User: What surface does this minibinder cover on its target, a polyketide cyclase/dehydrase from Rhodobacterales?

Target: MTHNIQATREIPATANDLWKTVSQMIGMETSCPGLIRESDVLDADGTQPRRSCVMRNGGALTERILLRDDATRTFIYAIDSHPMPAKIVVGTIRIDDLGDGKSQVSWAADMVLGPASADHFAGMVQGMYEGGLASLEAHHTT

Starting binder: SIFDLLNLLIKHAKKKGNFDALRILIVILLMVEEELEEFEKARKSGDGEGYKEFFEEFLEDLIEFLEEHEEEIKEFLKEFLEEMKQ

Structure prediction before any mutation:
């Protein structure tokens, strides 16, 4: 079954400052400490750069970086390894400049999930993205 | 190949900044990648019954996804076709 979710947050930080944080492939344990315990870049010189993440809840995943577009501040990645019921997870982070030192950050997932527990898993991802955006704001405002 | 077509459409979506189409195309690409991996695994192991079940789920998921995004896909393909005529 297909699912999509989106978390959105207005953050009092410039779009360029937020983009520097979001577009980096390493250091997420510093910028999103409430969500990420460790991160590392894998195969940085390959045709599809990858990163690994260990979550605060102990979960581990690997991601392919599919787009880093500076002009539109758009970051797209796919999860290579994921827990059941996830078959496909494509994450998109976009930063829109609101002016006056404010930005809107959206973090969406397009997912193909197995039928069992799909709504619960999608709800968990929604909560993780909301928490991640809150952590991103705290990083840029404290 | 289908991958060549999908990558051509993805390149066009990136060029035009059509990130709604881009997300759709990426999901389709990944679904096809998974299908081909499962096909090769079944071919090597001889597990035809497991593959049949997987392929049925793949088609159901693909149909559902295409129906969900029908208008966006149609508009993107019309734009791509118009650009090819130039």
């Amino acid at each position: 079954m297909t699912h999509n979710i989106q978390a959105t947050r207005e953050i009092p930080a410039t779009a360029n400052d937020l983009w520097k944080t979001v577009s980096q492939m390493i250091g997420m344990e510093t910028s999103c400490p409430g969500l990420i315990r460790e991160s590392d870049v894998l195969d940085a010189d390959g045709t599809q750069p990858r990163r690994s993440c260990v979550m605060r809840n102990g979960g581990a995943l690997t991601e392919r970086i599919l787009l880093r577009d500076d002009a539109t501040r758009t970051f797209i990645y796919a999860i290579d390894s994921h827990p059941m019921p996830a078959k496909i997870v494509v994450g998109t982070i976009r930063i829109d400049d609101l002016g006056d030192g404010k930005s809107q950050v959206s973090w969406a997932a397009d997912m193909v999930l197995g039928p069992a527990s799909a709504d619960h898993f999608a709800g968990m991802v929604q909560g993780m993205y909301e928490g991640g955006l809150a952590s991103l704001e705290a990083h840029h405002t404290t | 190949s289908i991958f060549d077509l999908l990558n051509l459409l993805i390149k066009h979506a990136k060029k035009k900044g059509n990130f709604d189409a881009l997300r759709i195309l990426i999901v389709i690409l990944l679904m096809v990648e998974e299908e081909l991996e499962e096909f090769e695994k079944a071919r090597k192991s001889g597990d035809g019954e497991g593959y049949k079940e997987f392929f049925e789920e793949f088609l159901e998921d693909l149909i559902e996804f295409l129906e969900e995004h029908e208008e966006e896909i149609k508009e993107f393909l019309k734009e791509f076709l118009e650009e090819m005529k130039q």

Model: It lies across a face made mostly of strands. Binder helix 2 covers a hydrophobic patch formed by the target's Leu66, Leu67, Ile76, Ile88 and Val90, with the charged Arg64 and Asp110 at its margins. Helix 3 runs past the target's Lys87 and N-terminus. All structures and binding effects here are predictions from modelled interfaces, not measurements.

User: What happens with Phe19Pro and Leu22Met, both in binder helix 2?

Model: Together they bring a predicted gain. Like phenylalanine, Pro19 rests on the target's Thr72 and Thr74, but it trades Leu67 for Arg94. The flexible Met22 takes up Leu67, whereas leucine lay against Ile76. Elsewhere, binder Lys14 and Val27 gain contacts while Ile26 and Leu30 lose some. Neither substitution can be credited alone, and both carry forward in the best design so far.

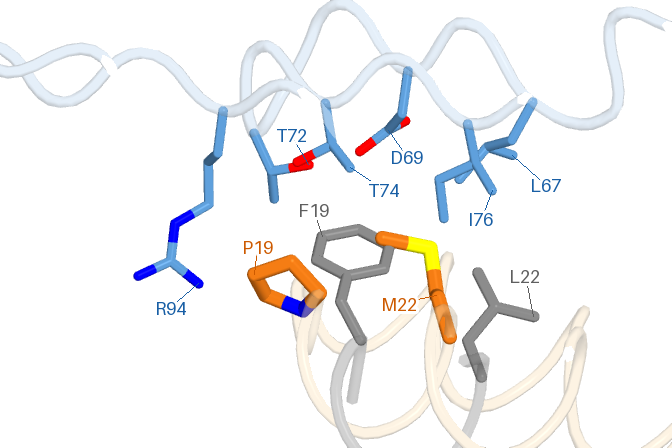
Phe19Pro and Leu22Met near target Leu67, Thr72, Thr74, Ile76 and Arg94, with old side chains gray, new ones orange and target residues blue. Each close-up shows one of several predicted models, with close polar atoms joined by dashes; the text counts only contacts that most of the models share.

User: And Ile26Tyr, further along that helix?

Model: Predicted binding is about the same. Isoleucine sits against the target's Ile76; tyrosine keeps that contact, extends over Leu66 and Leu67, and hydrogen-bonds to the Leu66 backbone. There seems to be room for a ring, but no reward for it, so Ile26 stays.

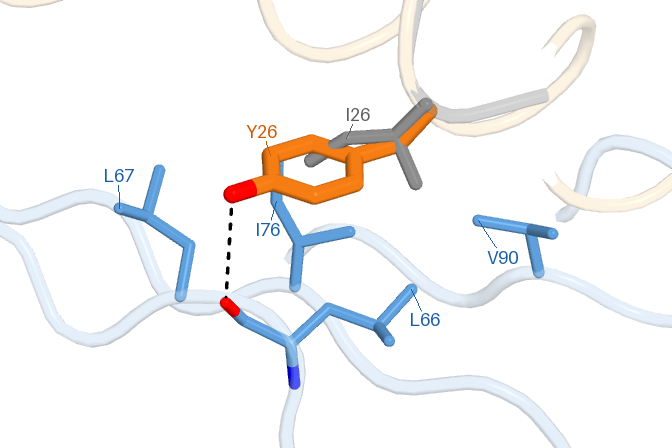
Ile26Tyr with target Leu66, Leu67, Ile76 and Val90.

User: What about Glu68Asp in helix 3?

Model: Little change is predicted. Glutamate hydrogen-bonds to the target's Asn4, while the shorter aspartate only grazes Thr2. That bond apparently contributes little.

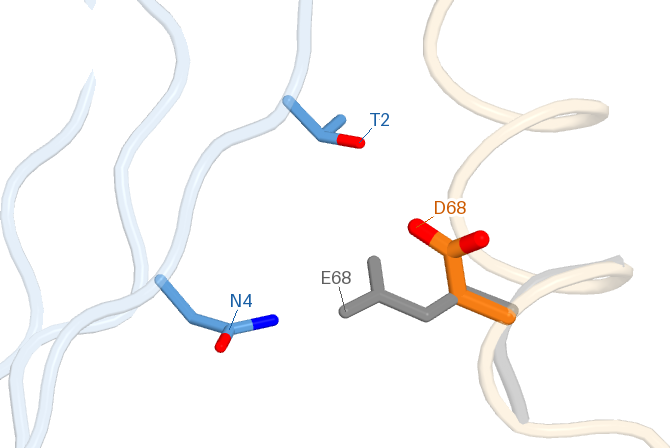
Glu68Asp beside target Thr2 and Asn4.

User: How does Glu64Ala, a turn earlier, fare?

Model: It is predicted to weaken binding. Glutamate lies against the target's Thr2 and hydrogen-bonds to its backbone. Alanine's methyl group can hardly reach that residue and cannot form the bond, which probably explains the loss.

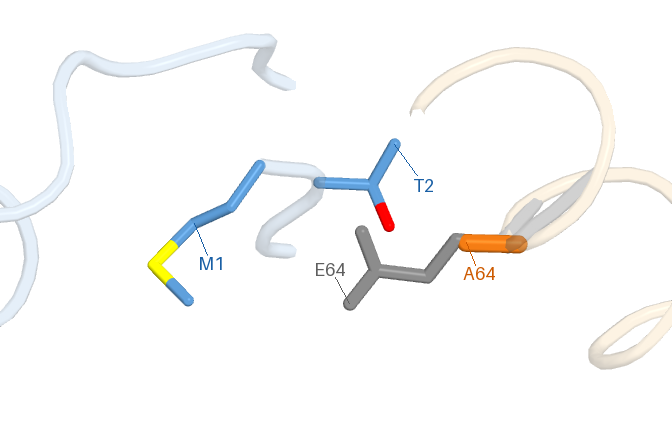
Glu64Ala beside target Met1 and Thr2.

User: Back in helix 2, what does Val27Gln do?

Model: This design is expected to be a weaker binder. Valine touches the target's Val90 and Asp110, but glutamine keeps only Asp110. Although binder Leu30 picks up Ile88 and Val90, a polar amide may be a poor replacement for valine at the hydrophobic patch.

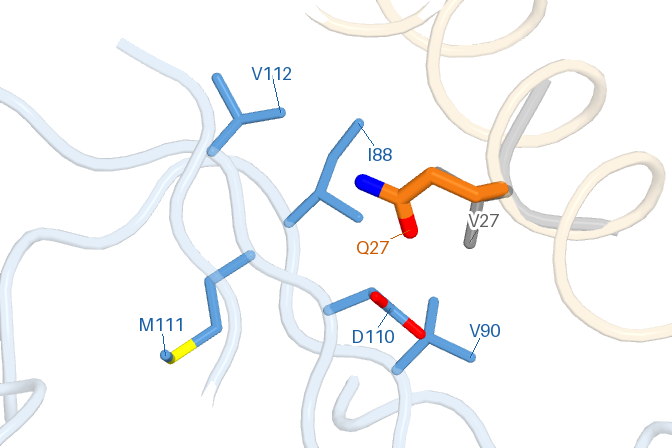
Val27Gln near target Ile88, Val90 and Asp110.

User: And Arg23Asp, in the same helix?

Model: The predicted loss is large. Arginine lies along the target's Thr92 and forms a salt bridge with Asp110. Aspartate gives up both and puts a negative charge near Asp110, so attraction likely turns into repulsion.

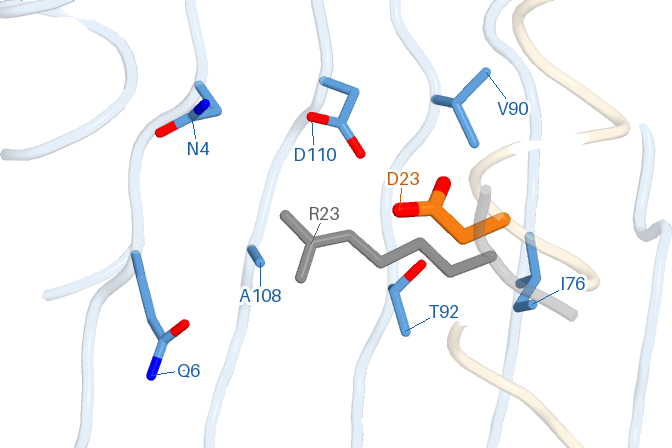
Arg23Asp near target Thr92 and Asp110.

User: What comes of pairing Lys14Arg in helix 1 with Phe65Leu in helix 3?

Model: The pair is predicted to weaken binding greatly. Residue 14 moves from the target's Asp69 to Leu67, and binder Pro19 loses Thr72, though Ile26 and Leu30 gain hydrophobic contacts. Residue 65 only brushes the target either way. These shifts don't readily explain so large a drop, and neither substitution can be singled out.

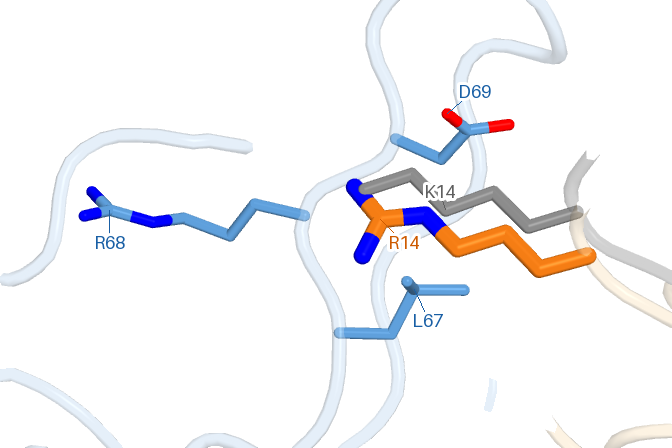
Lys14Arg beside target Leu67, Arg68 and Asp69.

User: How about Glu57Gln with Glu68Lys, both in helix 3?

Model: That combination gives a predicted loss. Neutral Gln57 gives up glutamate's salt bridge to the target's Lys87, while Lys68 hydrogen-bonds to Thr2 instead of Asn4. The missing bridge is a plausible cause, but the two effects can't be separated.

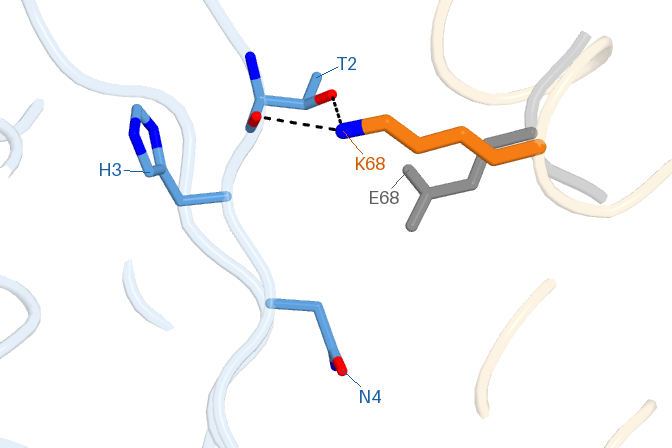
Glu68Lys near target Thr2, His3 and Asn4.

User: And Glu68His by itself?

Model: It leaves predicted binding essentially level. Histidine hydrogen-bonds to the target's Asn4 just as glutamate does. Taken with the aspartate result, this suggests a tolerant position that needs no negative charge.

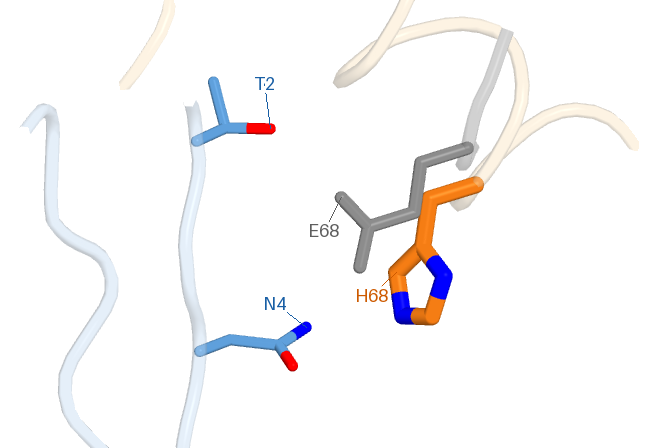
Glu68His beside target Thr2 and Asn4.

User: What does Asp20Trp do, early in helix 2?

Model: A weaker binder is expected. In the best design so far, aspartate forms a salt bridge with the target's Arg94. Tryptophan can stack against arginine, but here it makes only glancing contact, so it seems to offer nothing in place of the charge pair.

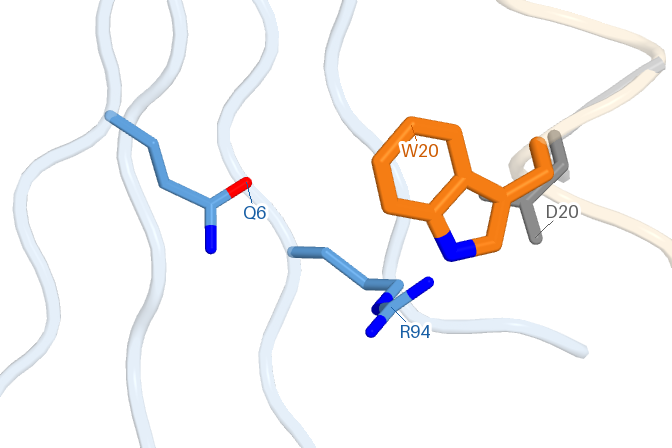
Asp20Trp near target Gln6 and Arg94.

User: What about Leu30Val, also in helix 2?

Model: It is predicted to strengthen binding. Leucine leans on the target's Leu66, whereas valine settles against Ile88 and Val90. Binder Ile26 now covers Leu66, and Glu34 reaches Ile88. Removing leucine's bulky branched tip may let the helix sit better on the patch. Val30 joins Pro19 and Met22 in the best design so far.

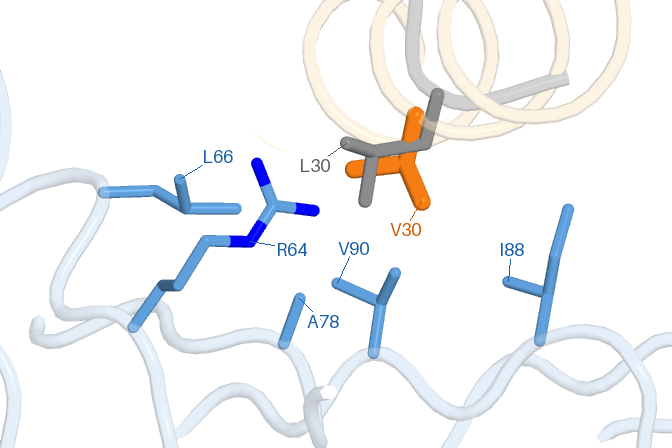
Leu30Val among target Leu66, Ile88 and Val90.

User: How does Arg23Lys compare with that design?

Model: There is no appreciable predicted change. Lysine preserves both the contact with the target's Thr92 and the salt bridge to Asp110, so either long, positive side chain appears to serve. Arg23 is retained.

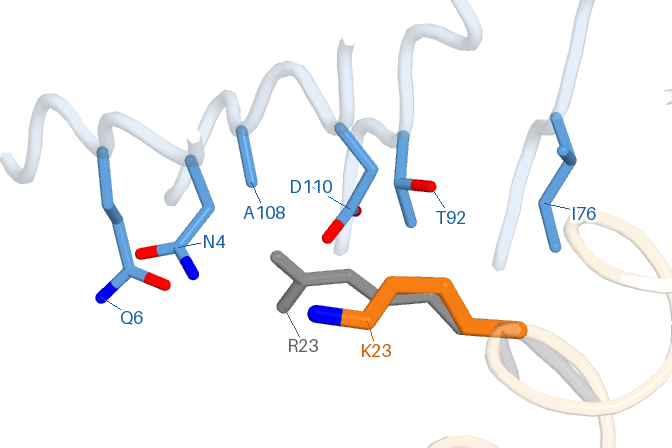
Arg23Lys near target Thr92 and Asp110.

User: And Arg23Phe?

Model: This is expected to be a much weaker binder. The ring spreads over the target's Ile76, Val90, Gly91, Thr92, Ala109 and Asp110, yet the salt bridge is gone, and binder Glu68 now sits near the like-charged Asp110. Alongside the aspartate and lysine results, this implies that positive charge matters more here than broad contact.

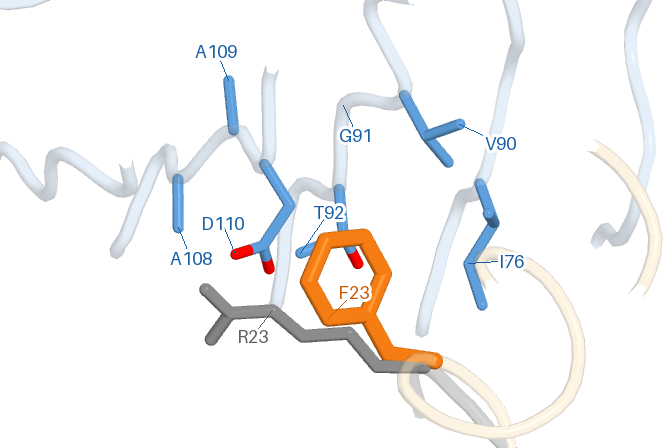
Arg23Phe among target Ile76, Val90, Thr92 and Asp110.

User: What happens with Asp61Asn in helix 3?

Model: Predicted binding holds about steady. Asparagine loses aspartate's contact with the target's Val112 but keeps the hydrogen bond to the Met1 backbone, which a neutral amide can also make. The charge seems dispensable.

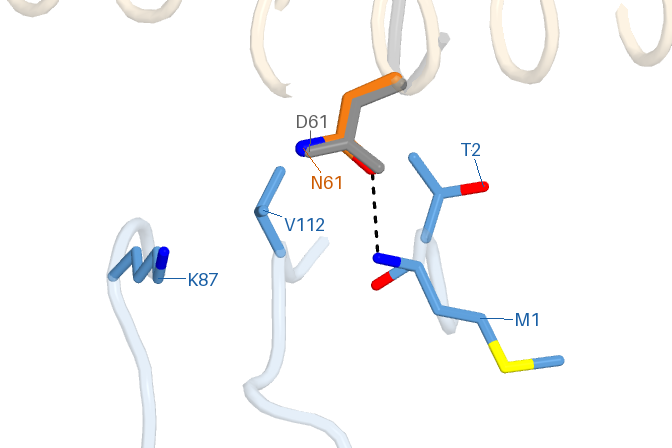
Asp61Asn near target Met1, Lys87 and Val112.

User: And Val30Glu in helix 2?

Model: Neither a gain nor a loss is predicted. Glutamate gives up the target's Ile88 but keeps Val90, lays its carbon chain against Leu66 and Ala78, and forms a salt bridge with Arg64. That pairing may offset the cost of bringing a charge to the hydrophobic patch. Val30 stays.

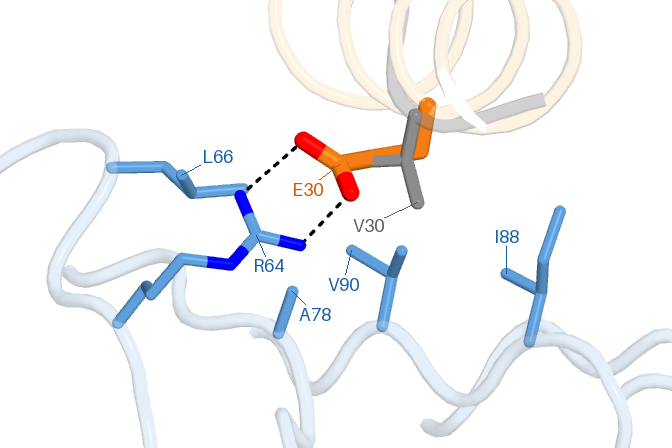
Val30Glu among target Arg64, Leu66, Ala78, Ile88 and Val90.

User: What about Pro19Lys together with Glu33Gln, in the same helix?

Model: The design is expected to bind about as well as the best design so far. Lys19 loses proline's contact with the target's Thr74 and bridges to Asp96, but places its charge near the positive Arg94. Gln33 replaces the salt bridge to Arg64 with a hydrogen bond. These effects may cancel, or each may be small.

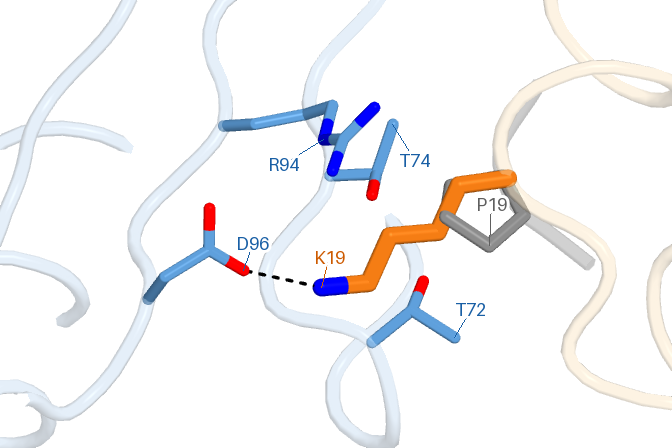
Pro19Lys near target Thr72, Thr74, Arg94 and Asp96.

User: What does Glu64Gln do in helix 3?

Model: It makes little predicted difference. Both glutamate and glutamine hydrogen-bond to the backbone and side chain of the target's Thr2. Given the predicted loss with alanine, reach and hydrogen bonding appear to count here more than charge.

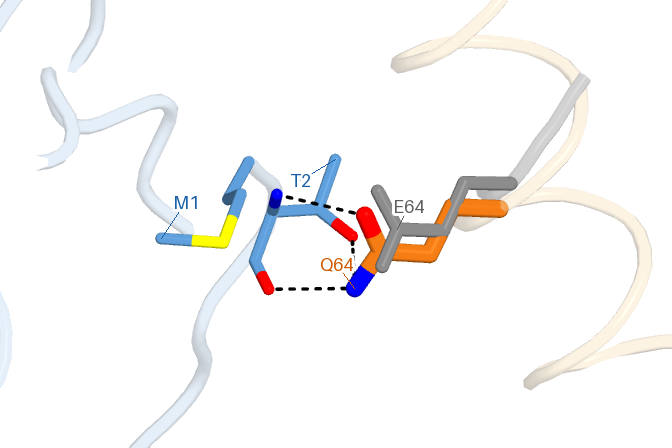
Glu64Gln beside target Met1 and Thr2.

User: And Phe54Tyr, earlier in that helix?

Model: Binding is predicted to stay much the same. Phenylalanine only skims the target's Lys87, and tyrosine makes no consistent contact, so the added hydroxyl seems to find no partner.

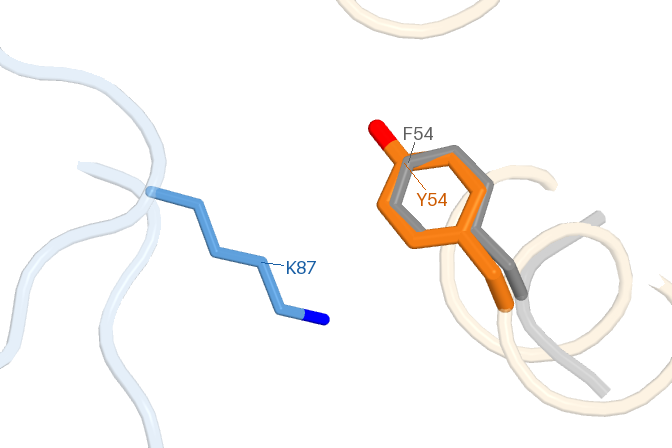
Phe54Tyr near target Lys87.

User: Which design is best overall?

Model: The one carrying Phe19Pro, Leu22Met and Leu30Val. It is expected to be a much stronger binder than the starting design, and its interface is modelled with confidence.

Final binder: SIFDLLNLLIKHAKKKGNPDAMRILIVILVMVEEELEEFEKARKSGDGEGYKEFFEEFLEDLIEFLEEHEEEIKEFLKEFLEEMKQ

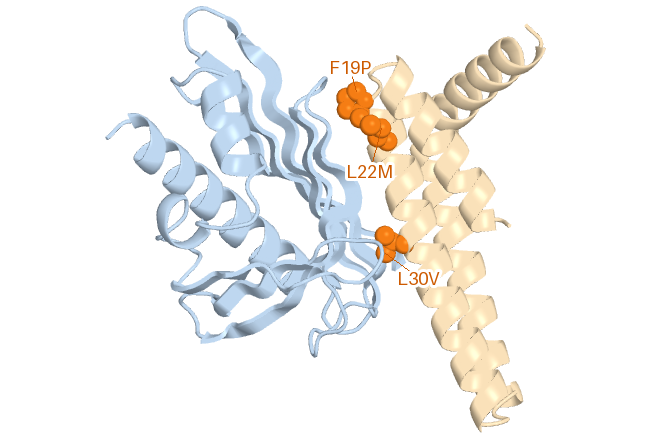
The whole final complex, with the target pale blue, the binder pale orange and side chains that differ from the start as orange spheres.

User: So what does this target want from a binder?

Model: Above all, the predictions favor a long, positive side chain, arginine or lysine, at binder position 23, facing the target's Asp110. They also favor aspartate at position 20, opposite Arg94.

On the hydrophobic patch, they favor valine at binder position 27, while 26 accepts isoleucine or tyrosine. At 30, valine does better than leucine, and glutamate matches it while reaching the target's Arg64. Pro19 and Met22 are favored as a pair, covering the area around the target's Leu67 and Thr72.

In helix 3, position 64 needs a side chain able to hydrogen-bond to the target's Thr2, such as glutamate or glutamine. Positions 54, 61 and 68 tolerate some variation.

The predictions argue against an acidic or aromatic residue at 23, tryptophan at 20, glutamine at 27 and alanine at 64. They also disfavor Lys14Arg with Phe65Leu, and Glu57Gln with Glu68Lys. Extra contact alone brings no reliable predicted gain, especially when it costs a salt bridge.